# Binder side chains around a leucine of a DUF3846 protein

A helical leucine, flanked in sequence by a lysine and a tyrosine and lying near two loop glutamates, marked the site studied on the DUF3846 domain-containing protein from Bacteroidales. A 90-residue minibinder was edited against this site, each design being built on and compared with the best so far, termed the working design. All structures and binding outcomes were computed, and none was tested by experiment.

Target sequence: MNKEATIIYPDGREEKVSPANGNDFSLEEVQKIVGGYIEVVGLSDGNILVLNEEGKLYGLAENPKATSIAHEHNALFPHDYMVGNVLMCSSDMLK

Starting binder: QRQYTLPEAVFRYLAGDEEAARQARERWRRMLKEIVGLTDEEAERALTEEGFRALARAVEEAVERYGPYSSGYAESLLAALRRLKEAVRR

## The glutamate loop and its surroundings

The first design, L6K+M31Y, altered binder Leu6, whose backbone hydrogen-bonded to target Glu53, and Met31, which lay against target Glu54 and Leu57. The predicted hold on the target loosened, and both edits were discarded. Lys6 added contacts with Glu53 and Tyr31 hydrogen-bonded to Glu54, but binder Thr5 left Glu53, perhaps displaced by the larger side chains.

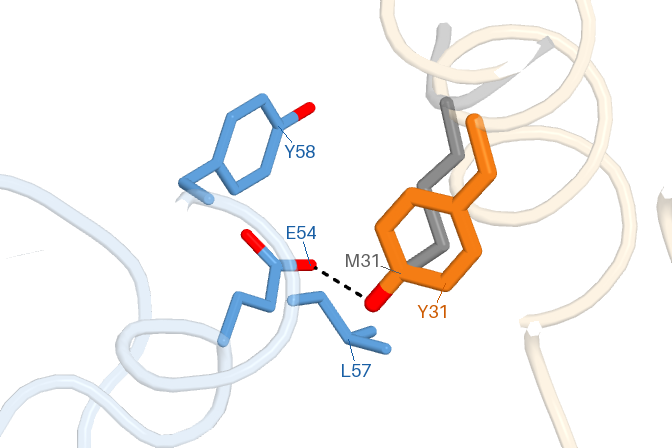
M31Y beside target Glu54, Leu57 and Tyr58, with the old side chain gray, the new one orange and target residues blue. In every panel, a dashed line is a polar contact in that particular model; the discussion ignores those that don't recur across predictions.

In Y69F+E75A, binder Tyr69 had rested on target Glu39 and Glu53, with a backbone hydrogen bond to Lys56, while Glu75 had no stable partner. For predicted binding, the pair was beneficial and was kept. Phe69 preserved those contacts, suggesting that the hydroxyl was dispensable, although the contacts did not explain the gain.

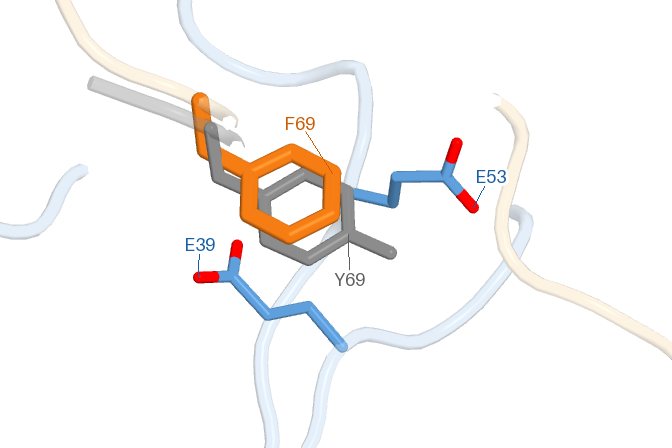
Y69F beside target Glu39 and Glu53.

W28F+F52L changed two helical binder residues that made no lasting target contact. Modelled affinity climbed, and this became the working design. Neither replacement engaged the target, so any benefit was presumably indirect, perhaps through the binder's own packing.

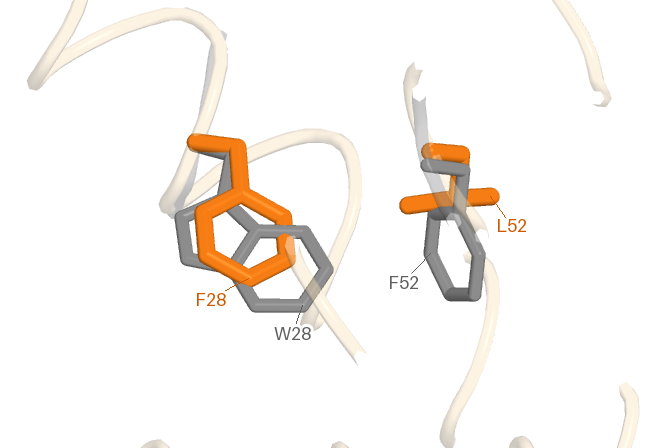
W28F+F52L, with no target residue near enough to be drawn.

## The N-terminal contact and neighbouring positions

Q3L+F69W replaced binder Gln3, which touched target Leu27 and Tyr37 and hydrogen-bonded to Gln31, and the ring lying on target Glu39 and Glu53. The change seemed to hurt predicted binding severely and was rejected. No reliable pose emerged. Leucine lacks the hydrogen-bonding amide and tryptophan may have been too bulky, but their effects could not be separated.

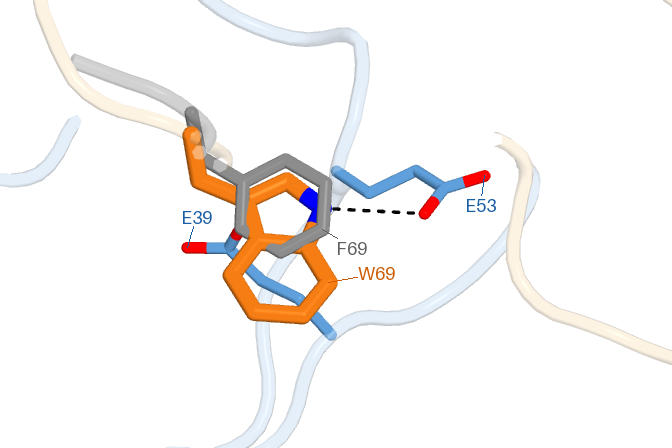
F69W beside target Glu39 and Glu53.

Q3Y+E34L altered the same glutamine along with binder Glu34, which leaned on and hydrogen-bonded to target Tyr58. The variant was dropped, being predicted to bind far worse. Tyr3 bonded to the backbone of target Ile38 instead of to Gln31, and Leu34 only grazed Tyr58. Either lost hydrogen bond may have mattered.

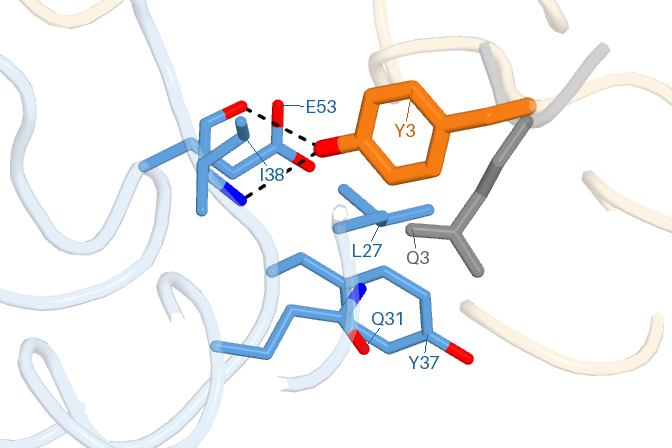
Q3Y among target Leu27, Gln31, Tyr37, Ile38 and Glu53.

Q3Y+F69Y again replaced the partner of target Gln31, and returned a hydroxyl to the ring on target Glu39 and Glu53. The computed hold loosened greatly, and the working design stood. Tyr3 again reached Ile38 and Tyr69 hydrogen-bonded to Glu53, but binder Arg27 lost its salt bridge to target Glu54. The new bonds apparently did not repay those lost.

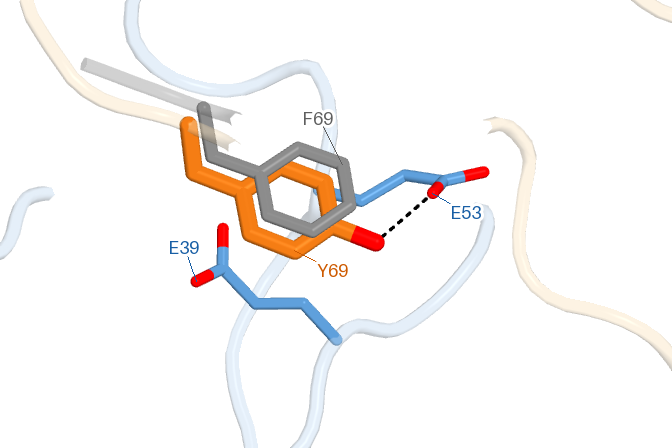
F69Y against target Glu39 and Glu53.

R27N+L77E edited binder Arg27, which lay on target Tyr37 and formed salt bridges with Glu53 and Glu54, and binder Leu77, which touched target Leu57. Predicted affinity fell steeply, and neither edit was retained. The binder could not be placed with confidence. Plausibly, asparagine could not replace the positive charge, while glutamate suited a nonpolar partner poorly.

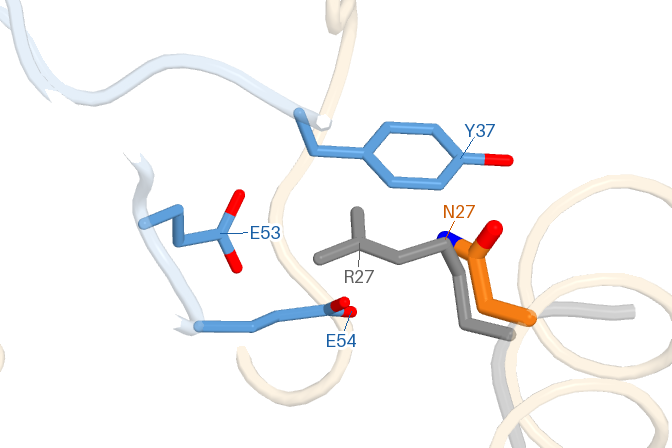
R27N laid onto the earlier pose, with target Tyr37, Glu53 and Glu54.

Q3T+F69Y shortened the side chain spanning target Leu27, Gln31 and Tyr37, and again modified the ring on Glu39 and Glu53. The change appeared to hurt modelled binding badly and was set aside. Thr3 scarcely reached Leu27 and Tyr37, while Tyr69 bonded to Glu53. Every replacement of Gln3 had thus fared poorly, suggesting that its reach and amide mattered, though none was tested alone.

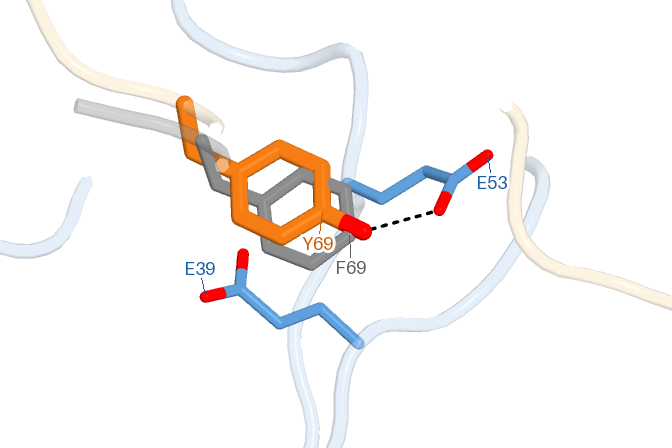
F69Y with target Glu39 and Glu53.

## The Leu57 patch and the adjoining loop

L6V+L77F changed the binder leucines that met target Glu53 through the backbone and target Leu57 through packing, respectively. The variant was kept, with better predicted binding. Val6 retained the hydrogen bond and also nestled against Glu53. Binder Phe77 stayed on Leu57, joined by binder Ile35 and Leu78 as Ala74 withdrew, which may have buried the leucine more fully.

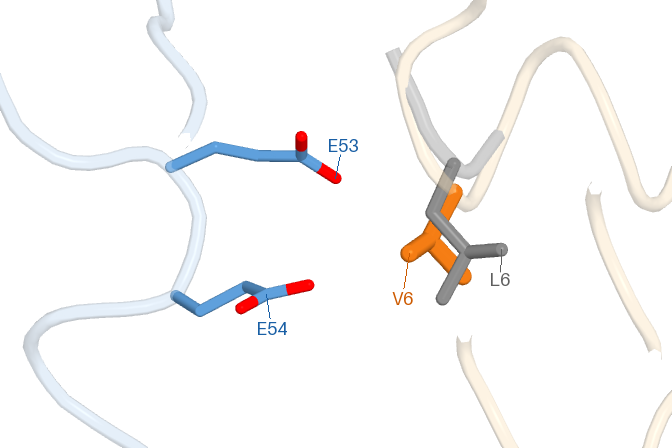
L6V beside target Glu53 and Glu54.

In M31G+S71R, binder Met31 had covered target Glu54 and Leu57, and Ser71 had touched target Tyr81. The predicted hold weakened sharply, and the pair was discarded. The binder adopted a different pose, with Gly31 lacking steady contact and Arg71 merely brushing target Glu54 and Tyr58. Glycine probably cost both packing and helix stability, and arginine may not have fitted the serine's space.

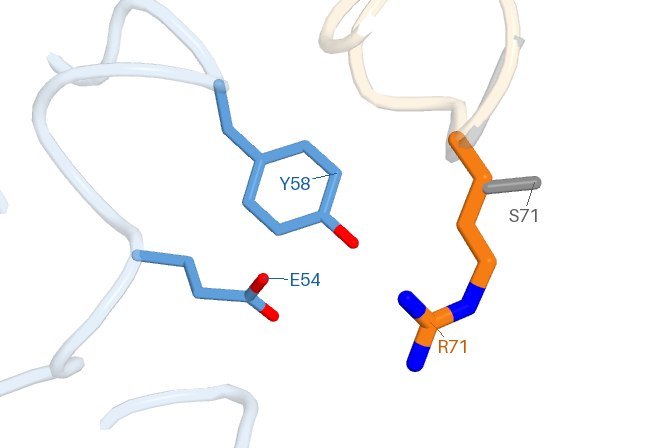
S71R near target Glu54 and Tyr58, with the old binder laid onto the new pose.

I35L+S70T altered binder Ile35, seated on target Leu57 and Tyr58, and Ser70, which only skimmed target Lys56 and Asp80. In terms of computed binding, the edits were beneficial and were carried forward. Leu35 kept both partners, Thr70 settled against target Phe77 and Asp80, and binder Ala74 regained Leu57. Threonine's extra methyl group plausibly extended the interface.

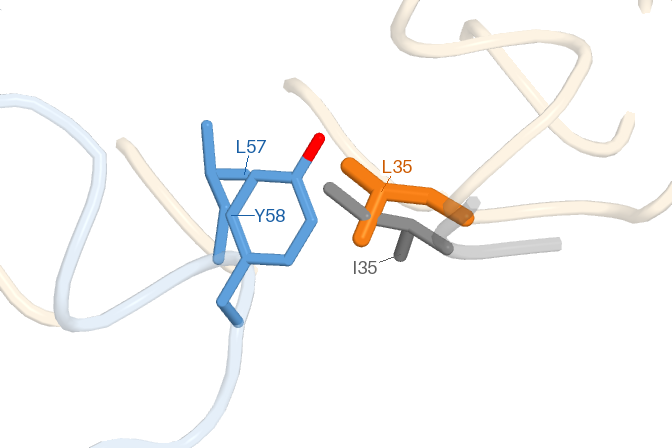
I35L beside target Leu57 and Tyr58.

Y4L+T70S replaced binder Tyr4, in marginal contact with target Glu53, and Thr70, on target Phe77 and Asp80. Expected affinity slipped, leaving the working design unchanged. Leu4 found no stable partner and Ser70 lost the threonine's packing, consistent with a role for the methyl group.

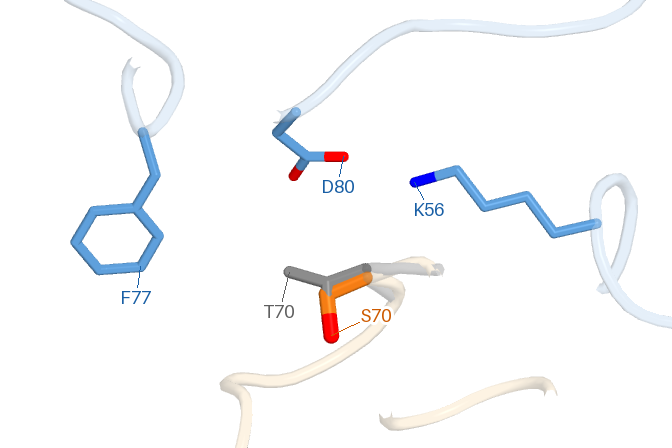
T70S near target Lys56, Phe77 and Asp80.

L35I+A74Y edited binder Leu35, on target Leu57 and Tyr58, and Ala74, on target Lys56 and Leu57. The change seemed to do great harm to predicted binding and was rejected. Both positions kept their partners and Tyr74 bonded to the backbone of target Glu53, but binder Ser71 left target Tyr81. The large ring may have crowded a close approach.

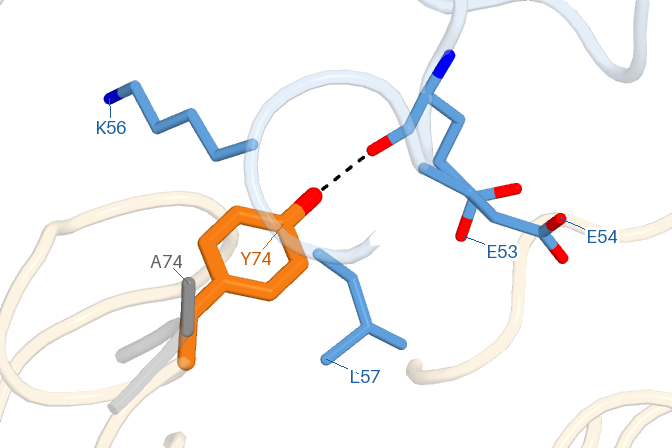
A74Y among target Glu53, Glu54, Lys56 and Leu57.

V6L+T70S reverted binder Val6, bonded through its backbone to target Glu53, and Thr70, on target Phe77 and Asp80. The modelled hold loosened greatly, so both reversions were dropped. Leu6 kept the bond, but Ser70 only grazed target Lys56, and binder Met31 lost target Leu57. The loss exceeded that with Y4L+T70S, hinting that valine also contributed.

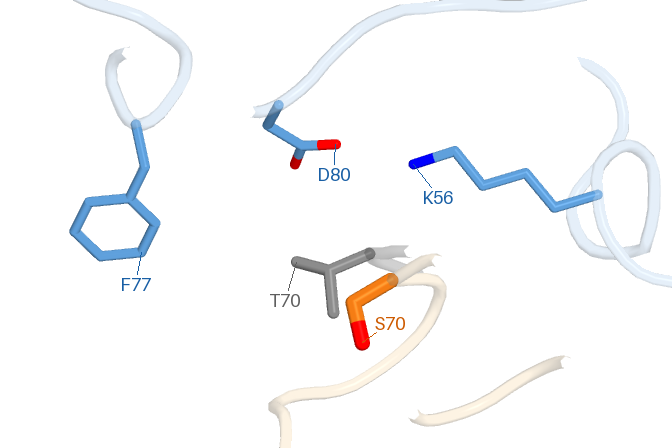
T70S beside target Lys56, Phe77 and Asp80.

## The face of the binder's second helix

R27D+F69Y reversed the charge facing target Glu53 and Glu54 and added a hydroxyl to the ring on Glu39 and Glu53. For predicted binding, the pair was highly detrimental and was not kept. No dependable pose was found; repulsion between aspartate and the glutamates was a likely cause.

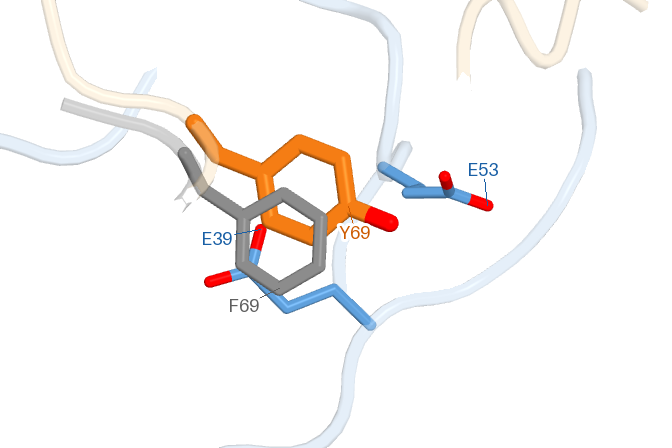
F69Y laid onto the earlier pose, with target Glu39 and Glu53.

E34A+L35Y replaced binder Glu34, hydrogen-bonded to target Tyr58, and Leu35, on target Leu57 and Tyr58. Computed affinity dropped steeply, and the edits were abandoned. In an altered pose, Ala34 had no steady contact and Tyr35 lay on target Lys56 and Leu57. Neither position now held Tyr58, which may explain the loss.

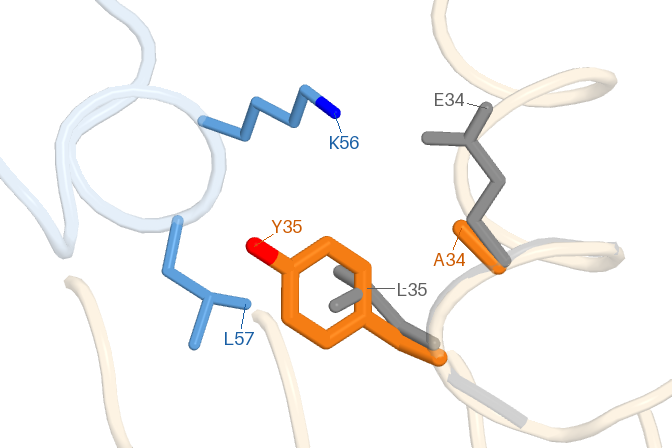
E34A+L35Y near target Lys56 and Leu57, with the old binder laid onto the new pose.

R27F+F77R exchanged the residue types of binder Arg27, paired with target Glu53 and Glu54, and binder Phe77, on target Leu57. The change appeared very damaging to predicted binding and was discarded. No trustworthy pose resulted, probably because phenylalanine could not form salt bridges and arginine brought charge to a nonpolar patch.

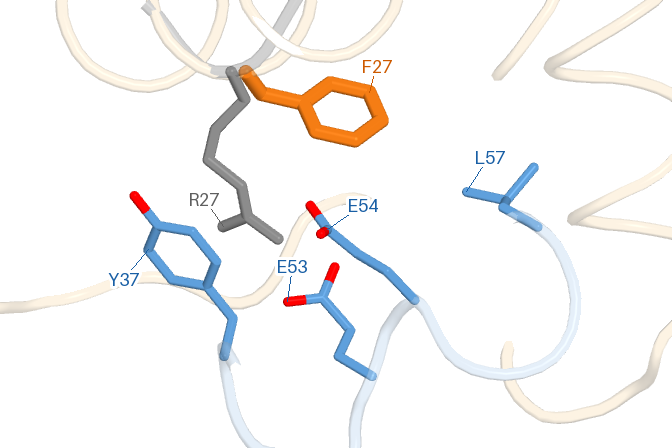
R27F laid onto the earlier pose, with target Tyr37, Glu53, Glu54 and Leu57.

## The interface as a whole

The best design carried L6V+W28F+I35L+F52L+Y69F+S70T+E75A+L77F. Its interface was confidently modelled, and it was predicted to bind far better than the starting binder.

Final binder: QRQYTVPEAVFRYLAGDEEAARQARERFRRMLKELVGLTDEEAERALTEEGLRALARAVEEAVERYGPFTSGYAASFLAALRRLKEAVRR

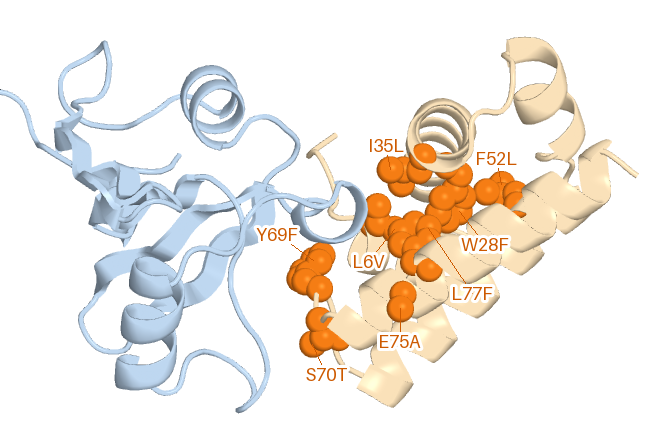
The final complex, with the target pale blue, the binder pale orange and side chains differing from the start as orange spheres.

Because edits came in pairs, individual preferences remained inferences. The predictions favored a nonpolar enclosure for target Leu57, built from binder Met31, Leu35, Phe77, Leu78 and a small Ala74. They also favored a positive Arg27 facing target Glu53 and Glu54, with binder Gln3 and Glu34 hydrogen-bonding to target Gln31 and Tyr58, respectively. Around these, the preferred binder residues were Val6 at Glu53, Phe69 on Glu39 and Glu53, Thr70 on target Phe77 and Asp80, and a compact Ser71 on Tyr81. The predictions disfavored designs that replaced binder Gln3, Arg27, Met31 or Glu34, put a charge at binder position 77, or introduced much bulkier side chains at positions 35, 69, 71 or 74.